Client: Which surface of the target does this minibinder cover? The target is a bacterial NlpC/P60 domain-containing protein.

Target sequence: MRLVEAARGYLDVKWRHMGRSRFGIDCVGLVLLAARDLGHLVEDVPEYVRGAHGYDVVREIAARTRPASLGALREDLIILFRESIYPCHCGILGAGPHGWTLVHAHAKSGKVVEDPYDFWAELATHAFALPDREG

Starting binder: GDIEELLELLRRKGFNPVRTKPLVIIVRARNYTIKIALYGDRAYVRITYKGSDDPEYLHATLEDFKKIVESQ

Predicted structure:
Amino acid sequence: MRLVEAARGYLDVKWRHMGRSRFGIDCVGLVLLAARDLGHLVEDVPEYVRGAHGYDVVREIAARTRPASLGALREDLIILFRESIYPCHCGILGAGPHGWTLVHAHAKSGKVVEDPYDFWAELATHAFALPDREG
Amino acid sequence: GDIEELLELLRRKGFNPVRTKPLVIIVRARNYTIKIALYGDRAYVRITYKGSDDPEYLHATLEDFKKIVESQ
Repeated sequence: MRLVEAARGYLDVKWRHMGRSRFGIDCVGLVLLAARDLGHLVEDVPEYVRGAHGYDVVREIAARTRPASLGALREDLIILFRESIYPCHCGILGAGPHGWTLVHAHAKSGKVVEDPYDFWAELATHAFALPDREG
Repeated sequence: GDIEELLELLRRKGFNPVRTKPLVIIVRARNYTIKIALYGDRAYVRITYKGSDDPEYLHATLEDFKKIVESQ
């Protein structure tokens, strides 16, 4: 099962700040739970405030993942976005029937959604990948 | 196709749209920018106002979005 497929299992789950369950999830929570569904032993990040400094989120995600390139897109990349002042949002890249998609728990959407990646692409700041697992 | 029809509609309503990708249109005005991306039968819309870092979002079927544009 791919990371993005695990993330799609949370589609329509309501958005909630610091949410870590099917009763409410935020952008970091989605990535964490999807990774754990694949068997990755991923520690949660420290508590953060709503609209928190994206630098801290970038550092915490980077510490748990491997860097990847926005110039070489592939399924399951974890992509960070500057939706406001800081890179404070993230999602998981997927392939859809009409091009790249982004599966993310988006606050203004109110839930986990799958959007066209091209709608978000110019706001992307970083790409990361989960470490490979033993096959 | 759908992107060309939307471009034509936007021009007719007095907007100045530019197609920047096969399924992406940007509308730039004096005090706002609209980004429109089509995916399947849906339109994804972001409005960014000059001086604001808090964009507005609209996700709708393309048909409903065309009705909204027609009402402008």

Consultant: It covers a helix bearing aromatic and acidic side chains, along with neighboring strands and loops. All effects on binding are estimated from computed structures and have not been tested experimentally.

The binder's Lys35, Ala37, Tyr44, Arg46 and Tyr57 gather around target Phe119. Binder Lys21 forms a salt bridge with target Asp118, Lys35 and Arg46 with target Glu122, and Asp54 with target Lys108. Binder Tyr39 reaches the target loop at His98 and Gly99. Every change is in the binder, with the starting design as the current lead.

Client: Would p.Arg46Asn hurt how this binder sticks to the target?

Consultant: Yes, it's predicted to hurt badly. Arginine hydrogen-bonds to the backbone of target Phe119 and pairs with target Glu122. Asparagine still rests against Phe119 but makes neither polar contact, probably because it is short and neutral. Binder Lys35 and Pro55 also lose their hydrogen bonds to the target.

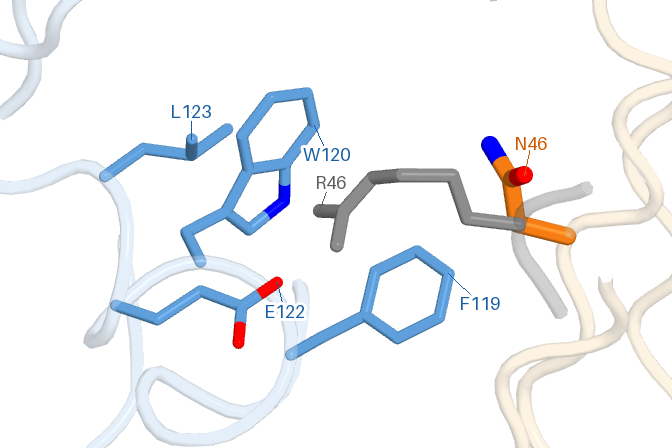
The p.Arg46Asn change, with the old side chain gray, the new one orange, and target Phe119, Trp120, Glu122 and Leu123 blue. These views use one predicted model apiece and draw its polar contacts as dashes; some don't hold up in repeat predictions, and the text doesn't count them.

Client: Does the mutant with p.Tyr44Trp, p.Asp54Asn and p.Pro55Arg enhance binding?

Consultant: No, predicted binding falls sharply, and no reliable bound arrangement emerges. Tryptophan may crowd the space where tyrosine meets target Asp115, Pro116 and Phe119. The other changes remove a negative charge and add a positive one near target Lys108, which could repel it. Their shares of the loss can't be separated.

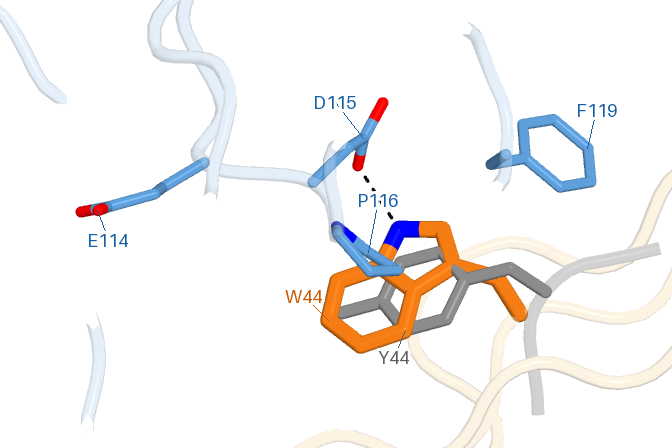
The p.Tyr44Trp change beside target Asp115, Pro116 and Phe119.

Client: Does p.Ala37Asp lose or gain affinity relative to the current lead?

Consultant: It loses a great deal of predicted affinity. Alanine's methyl group lies against target Phe119, whereas the mutant can't be placed with confidence. Burying a charged carboxylate against that nonpolar ring is probably costly.

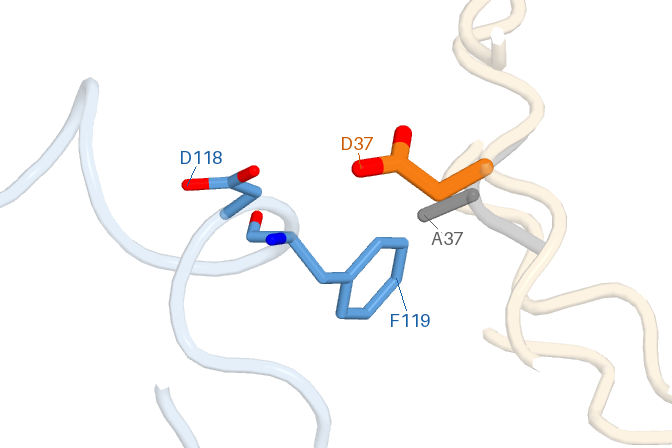
The p.Ala37Asp change with target Asp118 and Phe119.

Client: Would p.Glu56Ile hurt binding?

Consultant: No, it should help, actually, and this mutant becomes the current lead. The contacts don't explain why: neither residue consistently touches the target, and binder Pro55 loses its backbone hydrogen bond to target Lys108. Isoleucine favors strands, so it might steady the one carrying binder Tyr57.

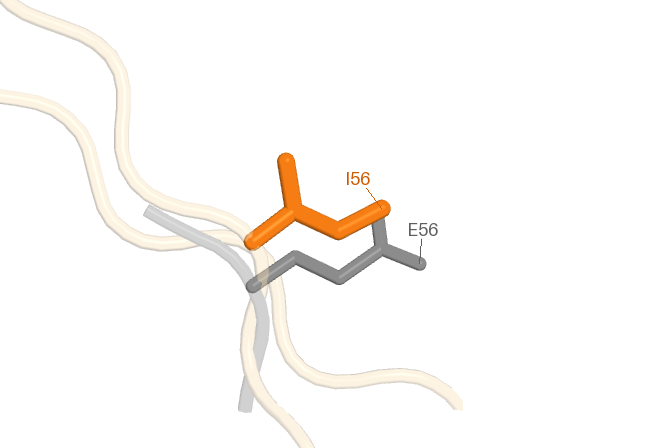
The p.Glu56Ile change, with no target residue near enough to show.

Client: Does p.Arg19Gln enhance binding?

Consultant: No, predicted binding is essentially unaltered. This position in the binder's first strand makes no lasting target contact with either side chain, so its charge seems dispensable. The current lead keeps arginine.

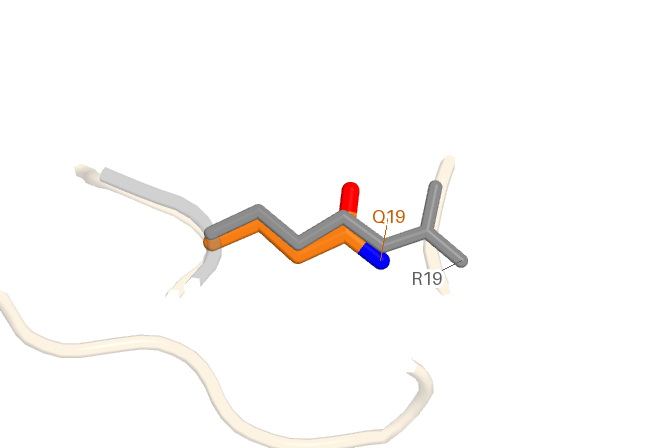
The p.Arg19Gln change, with no target residue in close range.

Client: Do p.Lys35Glu, p.Tyr44Glu and p.Arg46Lys together lose or gain affinity?

Consultant: They are predicted to lose heavily, leaving no trustworthy model of the complex. In the current lead all three positions touch target Phe119, and binder Lys35 and Arg46 pair with target Glu122. The new glutamates would face an already acidic surface, making repulsion plausible. Whether lysine alone could replace Arg46 stays open.

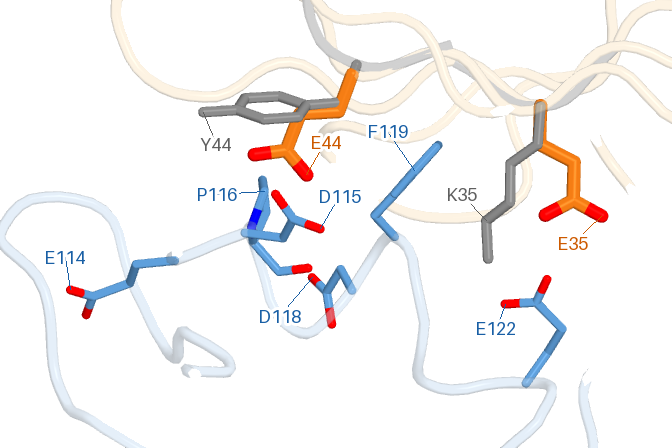
The p.Tyr44Glu and p.Lys35Glu changes, overlaid on the earlier design's pose, with target Asp115, Asp118, Phe119 and Glu122.

Client: Would combining p.Arg19Gln, p.Ala29Gly and p.Thr48Arg hurt?

Consultant: No, the prediction shows no real effect, and the current lead stays. Binder position 19 and loop position 29 have no persistent target contact before or after. Arg48, on the binder's fourth strand, grazes target Glu83 where threonine has no steady partner, but forms no salt bridge.

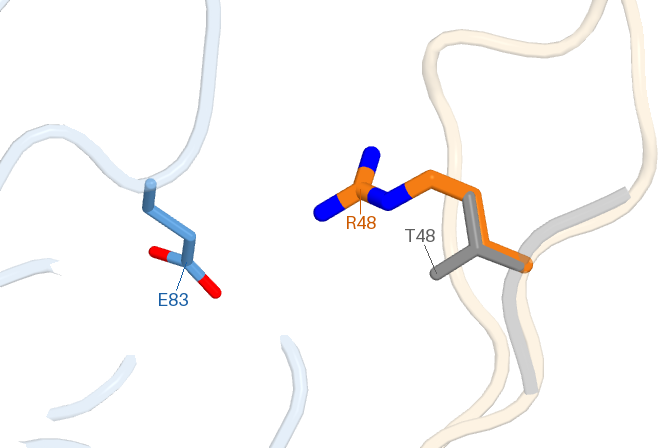
The p.Thr48Arg change with target Glu83.

Client: Does p.Tyr39Phe enhance binding to the target?

Consultant: No, it reduces predicted binding. From the binder's third strand, tyrosine hydrogen-bonds to the backbone of target His98 and Gly99. Phenylalanine still lies against target His98, Thr101 and Pro116 but loses those bonds. Since only the hydroxyl differs, it appears to help anchor the ring to this loop.

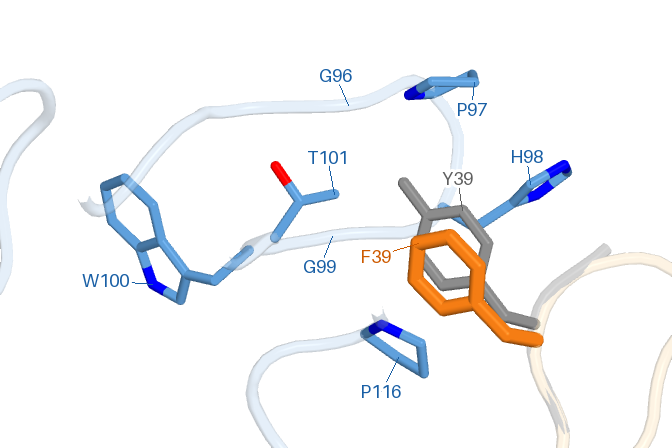
The p.Tyr39Phe change among target His98, Gly99, Thr101 and Pro116.

Client: Is affinity lost or gained with p.Lys35Arg, p.Tyr44Glu and p.Pro55Thr?

Consultant: Much of it is predicted to be lost, and the binder's placement becomes uncertain. Binder position 35 stays positive, and Pro55 only skims the target in the current lead. Trading Tyr44's ring for an acid beside target Asp115 is therefore a reasonable suspect, though this mutant doesn't isolate it.

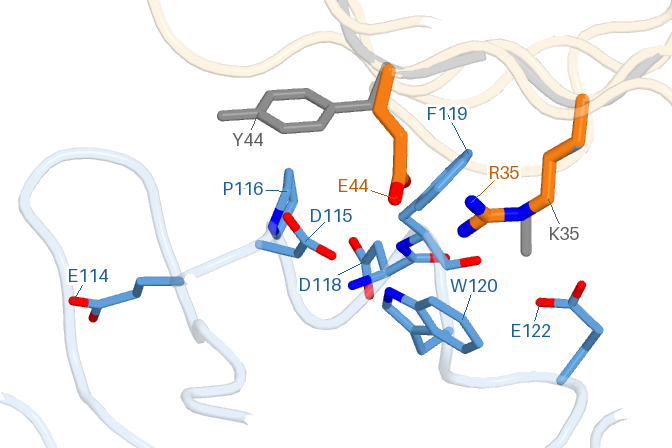
The p.Lys35Arg and p.Tyr44Glu changes, overlaid on the earlier design's pose, with target Asp115, Asp118, Phe119 and Glu122.

Client: Would p.Val24Leu, p.Arg46Ala and p.Tyr57Ile hurt the binder's hold?

Consultant: Yes, they're predicted to hurt severely, with no dependable bound structure. Binder Val24 only brushes target Asp118, but Tyr57 hydrogen-bonds to target Glu83 and nestles against target His106, Lys108, Phe119 and Trp120. Removing its ring and hydroxyl along with Arg46's charge probably weakens several anchors at once.

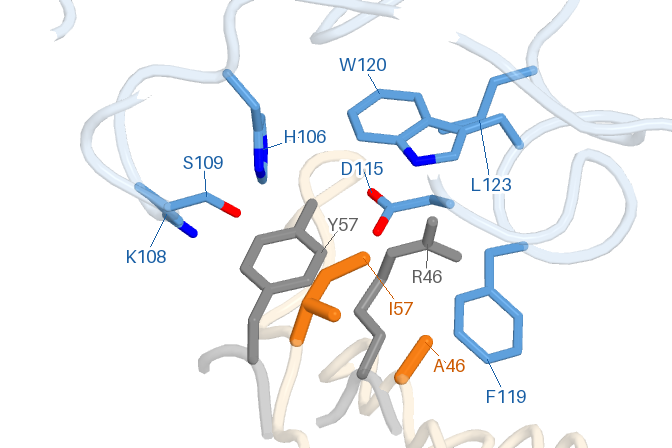
The p.Tyr57Ile and p.Arg46Ala changes with target His106, Lys108, Phe119 and Trp120.

Client: Does the mutant with p.Leu23Lys, p.Arg28Ile and p.Thr48Arg enhance binding?

Consultant: Yes, it enhances predicted binding, and all three changes join p.Glu56Ile in the current lead. The contacts offer little explanation. Binder positions 23 and 28 have no steady target partner before or after, and Arg48 just grazes target Glu83, as in the earlier neutral combination. Lysine in a loop and isoleucine in a strand may suit the binder's fold, but no single change can take the credit.

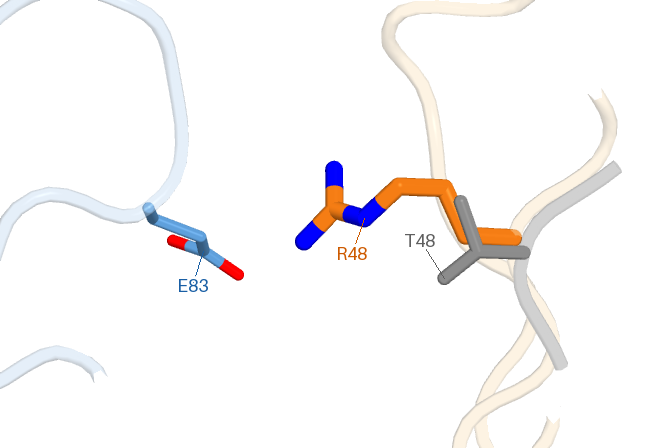
The p.Thr48Arg change near target Glu83.

Client: Do p.Lys21Thr, p.Arg46Leu and p.Pro55Thr lose or gain affinity against that current lead?

Consultant: They lose substantially in the prediction. Thr21 gives up the salt bridge to target Asp118. Leu46 touches target Phe119 without arginine's hydrogen bond or its pairing with target Glu122. Thr55 settles against target Lys108, but binder Asp54 loses its salt bridge there. The added packing apparently can't replace the polar contacts.

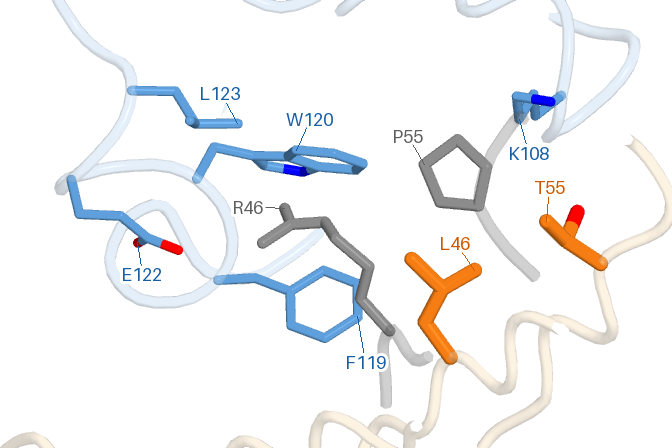
The p.Arg46Leu and p.Pro55Thr changes with target Lys108, Phe119 and Glu122.

Client: Would p.Lys21Leu, p.Tyr39Asp and p.Thr61Ser hurt binding?

Consultant: Yes, they're expected to hurt. Leu21 touches target Asp118 but can't form lysine's salt bridge. Asp39 hydrogen-bonds to target His98 and meets target Pro116, yet lacks tyrosine's bonds to the loop backbone and its broader packing. Either loss could matter, while binder position 61 has no steady target contact either way.

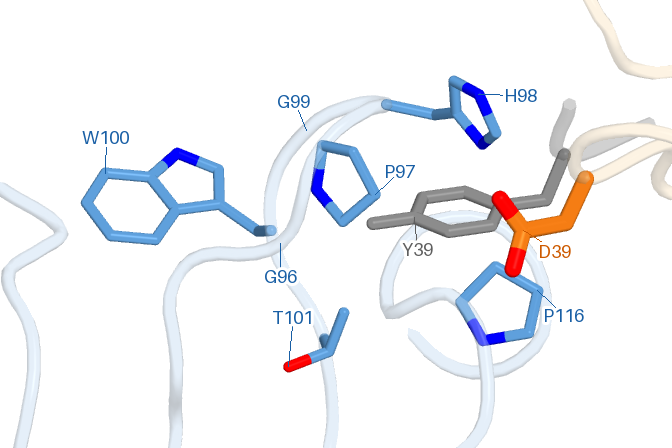
The p.Tyr39Asp change with target His98, Gly99, Thr101 and Pro116.

Client: Does p.Pro55Gly enhance binding?

Consultant: No, it greatly reduces predicted binding. Both residues only brush target Lys108, but binder Lys35, Arg46 and Tyr57 lose their hydrogen bonds to the target, while binder Asp53 gains one to Lys108 through its backbone. Proline restricts backbone motion and glycine frees it, so this loop's stiffness may keep the wider interface aligned.

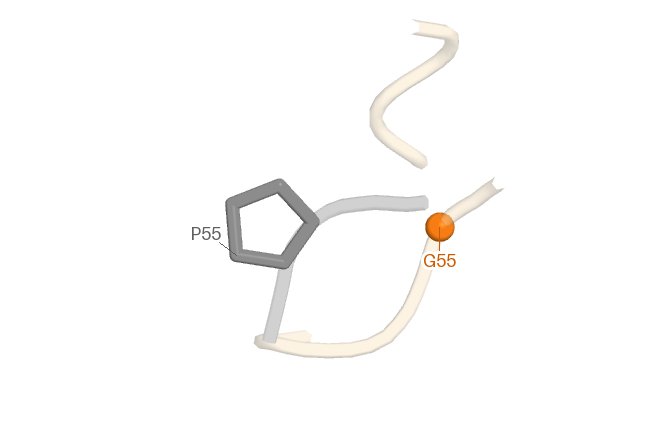
The p.Pro55Gly change, with no target residue close enough to draw.

Client: Does the mutant with p.Tyr39Thr, p.Tyr44Leu and p.Arg48Gln lose or gain affinity?

Consultant: It loses a lot of computed affinity. Thr39 keeps only target Pro116, probably being too short to reach the target loop. Leu44 retains tyrosine's packing partners, and Gln48 drops the faint contact with target Glu83. The salt bridges from binder Lys21 and Asp54 also disappear, so the damage looks widespread.

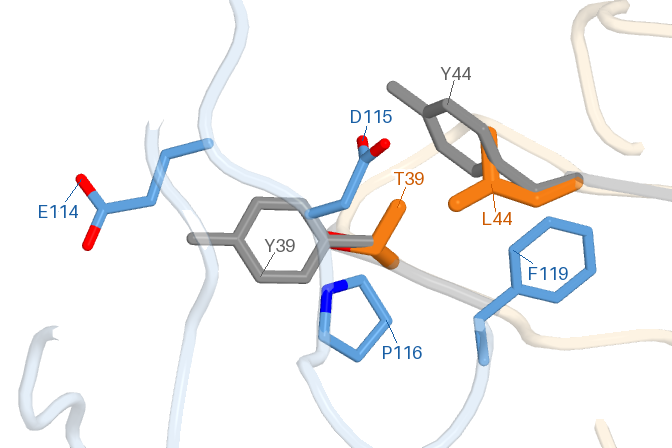
The p.Tyr39Thr and p.Tyr44Leu changes, with the old binder overlaid on the new pose, beside target Asp115, Pro116 and Phe119.

Client: Would p.Arg46Met hurt how the binder sticks?

Consultant: Yes, it's predicted to hurt. Methionine preserves packing against target Phe119, but neither the backbone hydrogen bond nor the salt bridge to target Glu122. Binder Lys21, Lys35 and Tyr57 lose polar contacts too. A long side chain seems insufficient without arginine's charged tip.

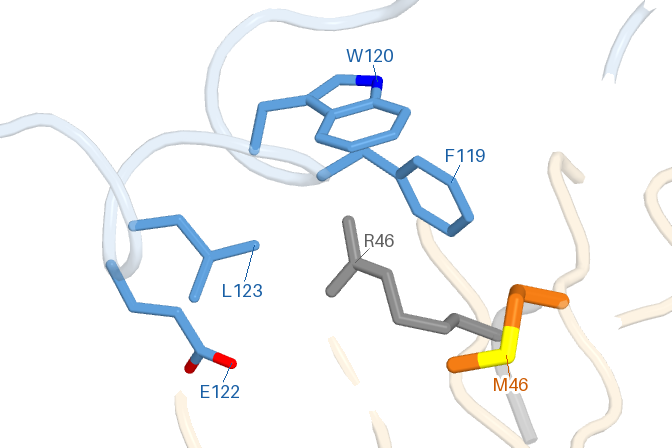
The p.Arg46Met change with target Phe119, Trp120, Glu122 and Leu123.

Client: Do p.Tyr39Met, p.Tyr44Leu and p.Tyr57Pro enhance binding?

Consultant: No, predicted binding drops steeply, and no convincing complex forms. The mutant removes the rings that cover target Pro116, Phe119 and Trp120, along with their hydroxyls. Proline may also disrupt the binder's fifth strand, though the individual effects are unresolved.

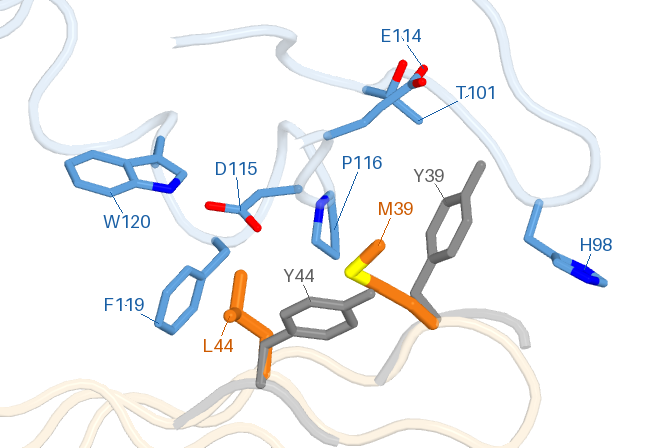
The p.Tyr39Met and p.Tyr44Leu changes, overlaid on the earlier design's pose, with target His98, Thr101, Pro116 and Phe119.

Client: Which design comes out best overall?

Consultant: The one carrying p.Leu23Lys, p.Arg28Ile, p.Thr48Arg and p.Glu56Ile. It is predicted to bind far better than the start, with a confidently modelled interface.

Its sequence: GDIEELLELLRRKGFNPVRTKPKVIIVIARNYTIKIALYGDRAYVRIRYKGSDDPIYLHATLEDFKKIVESQ

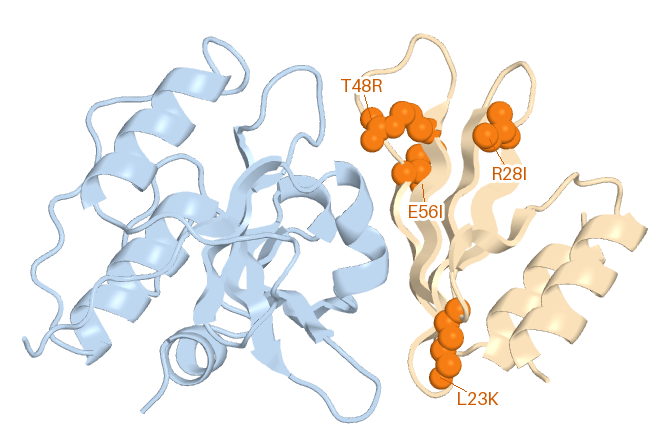
The whole final complex, with the target pale blue, the binder pale orange, and side chains that differ from the start as orange spheres.

Client: So what does this target want from a binder?

Consultant: The predictions favor close packing around target Phe119, surrounded by polar anchors. On the binder, that means small, nonpolar Ala37 against the ring, Arg46 reaching the target backbone and Glu122, and Tyr39 with its hydroxyl on the target loop. Single changes support each of these, and also rigid Pro55, despite its slight contact.

They also favor keeping binder Tyr44 and Tyr57 for aromatic packing, Lys21 and Lys35 opposite the acidic helix, and Asp54 opposite target Lys108, although that evidence comes from contacts and combined changes.

They argue against acids near target Phe119, neutral replacements for binder Arg46, and glycine at binder position 55. The predicted gains come from outside the main contacts, possibly through a steadier fold, with the central side chains left in place.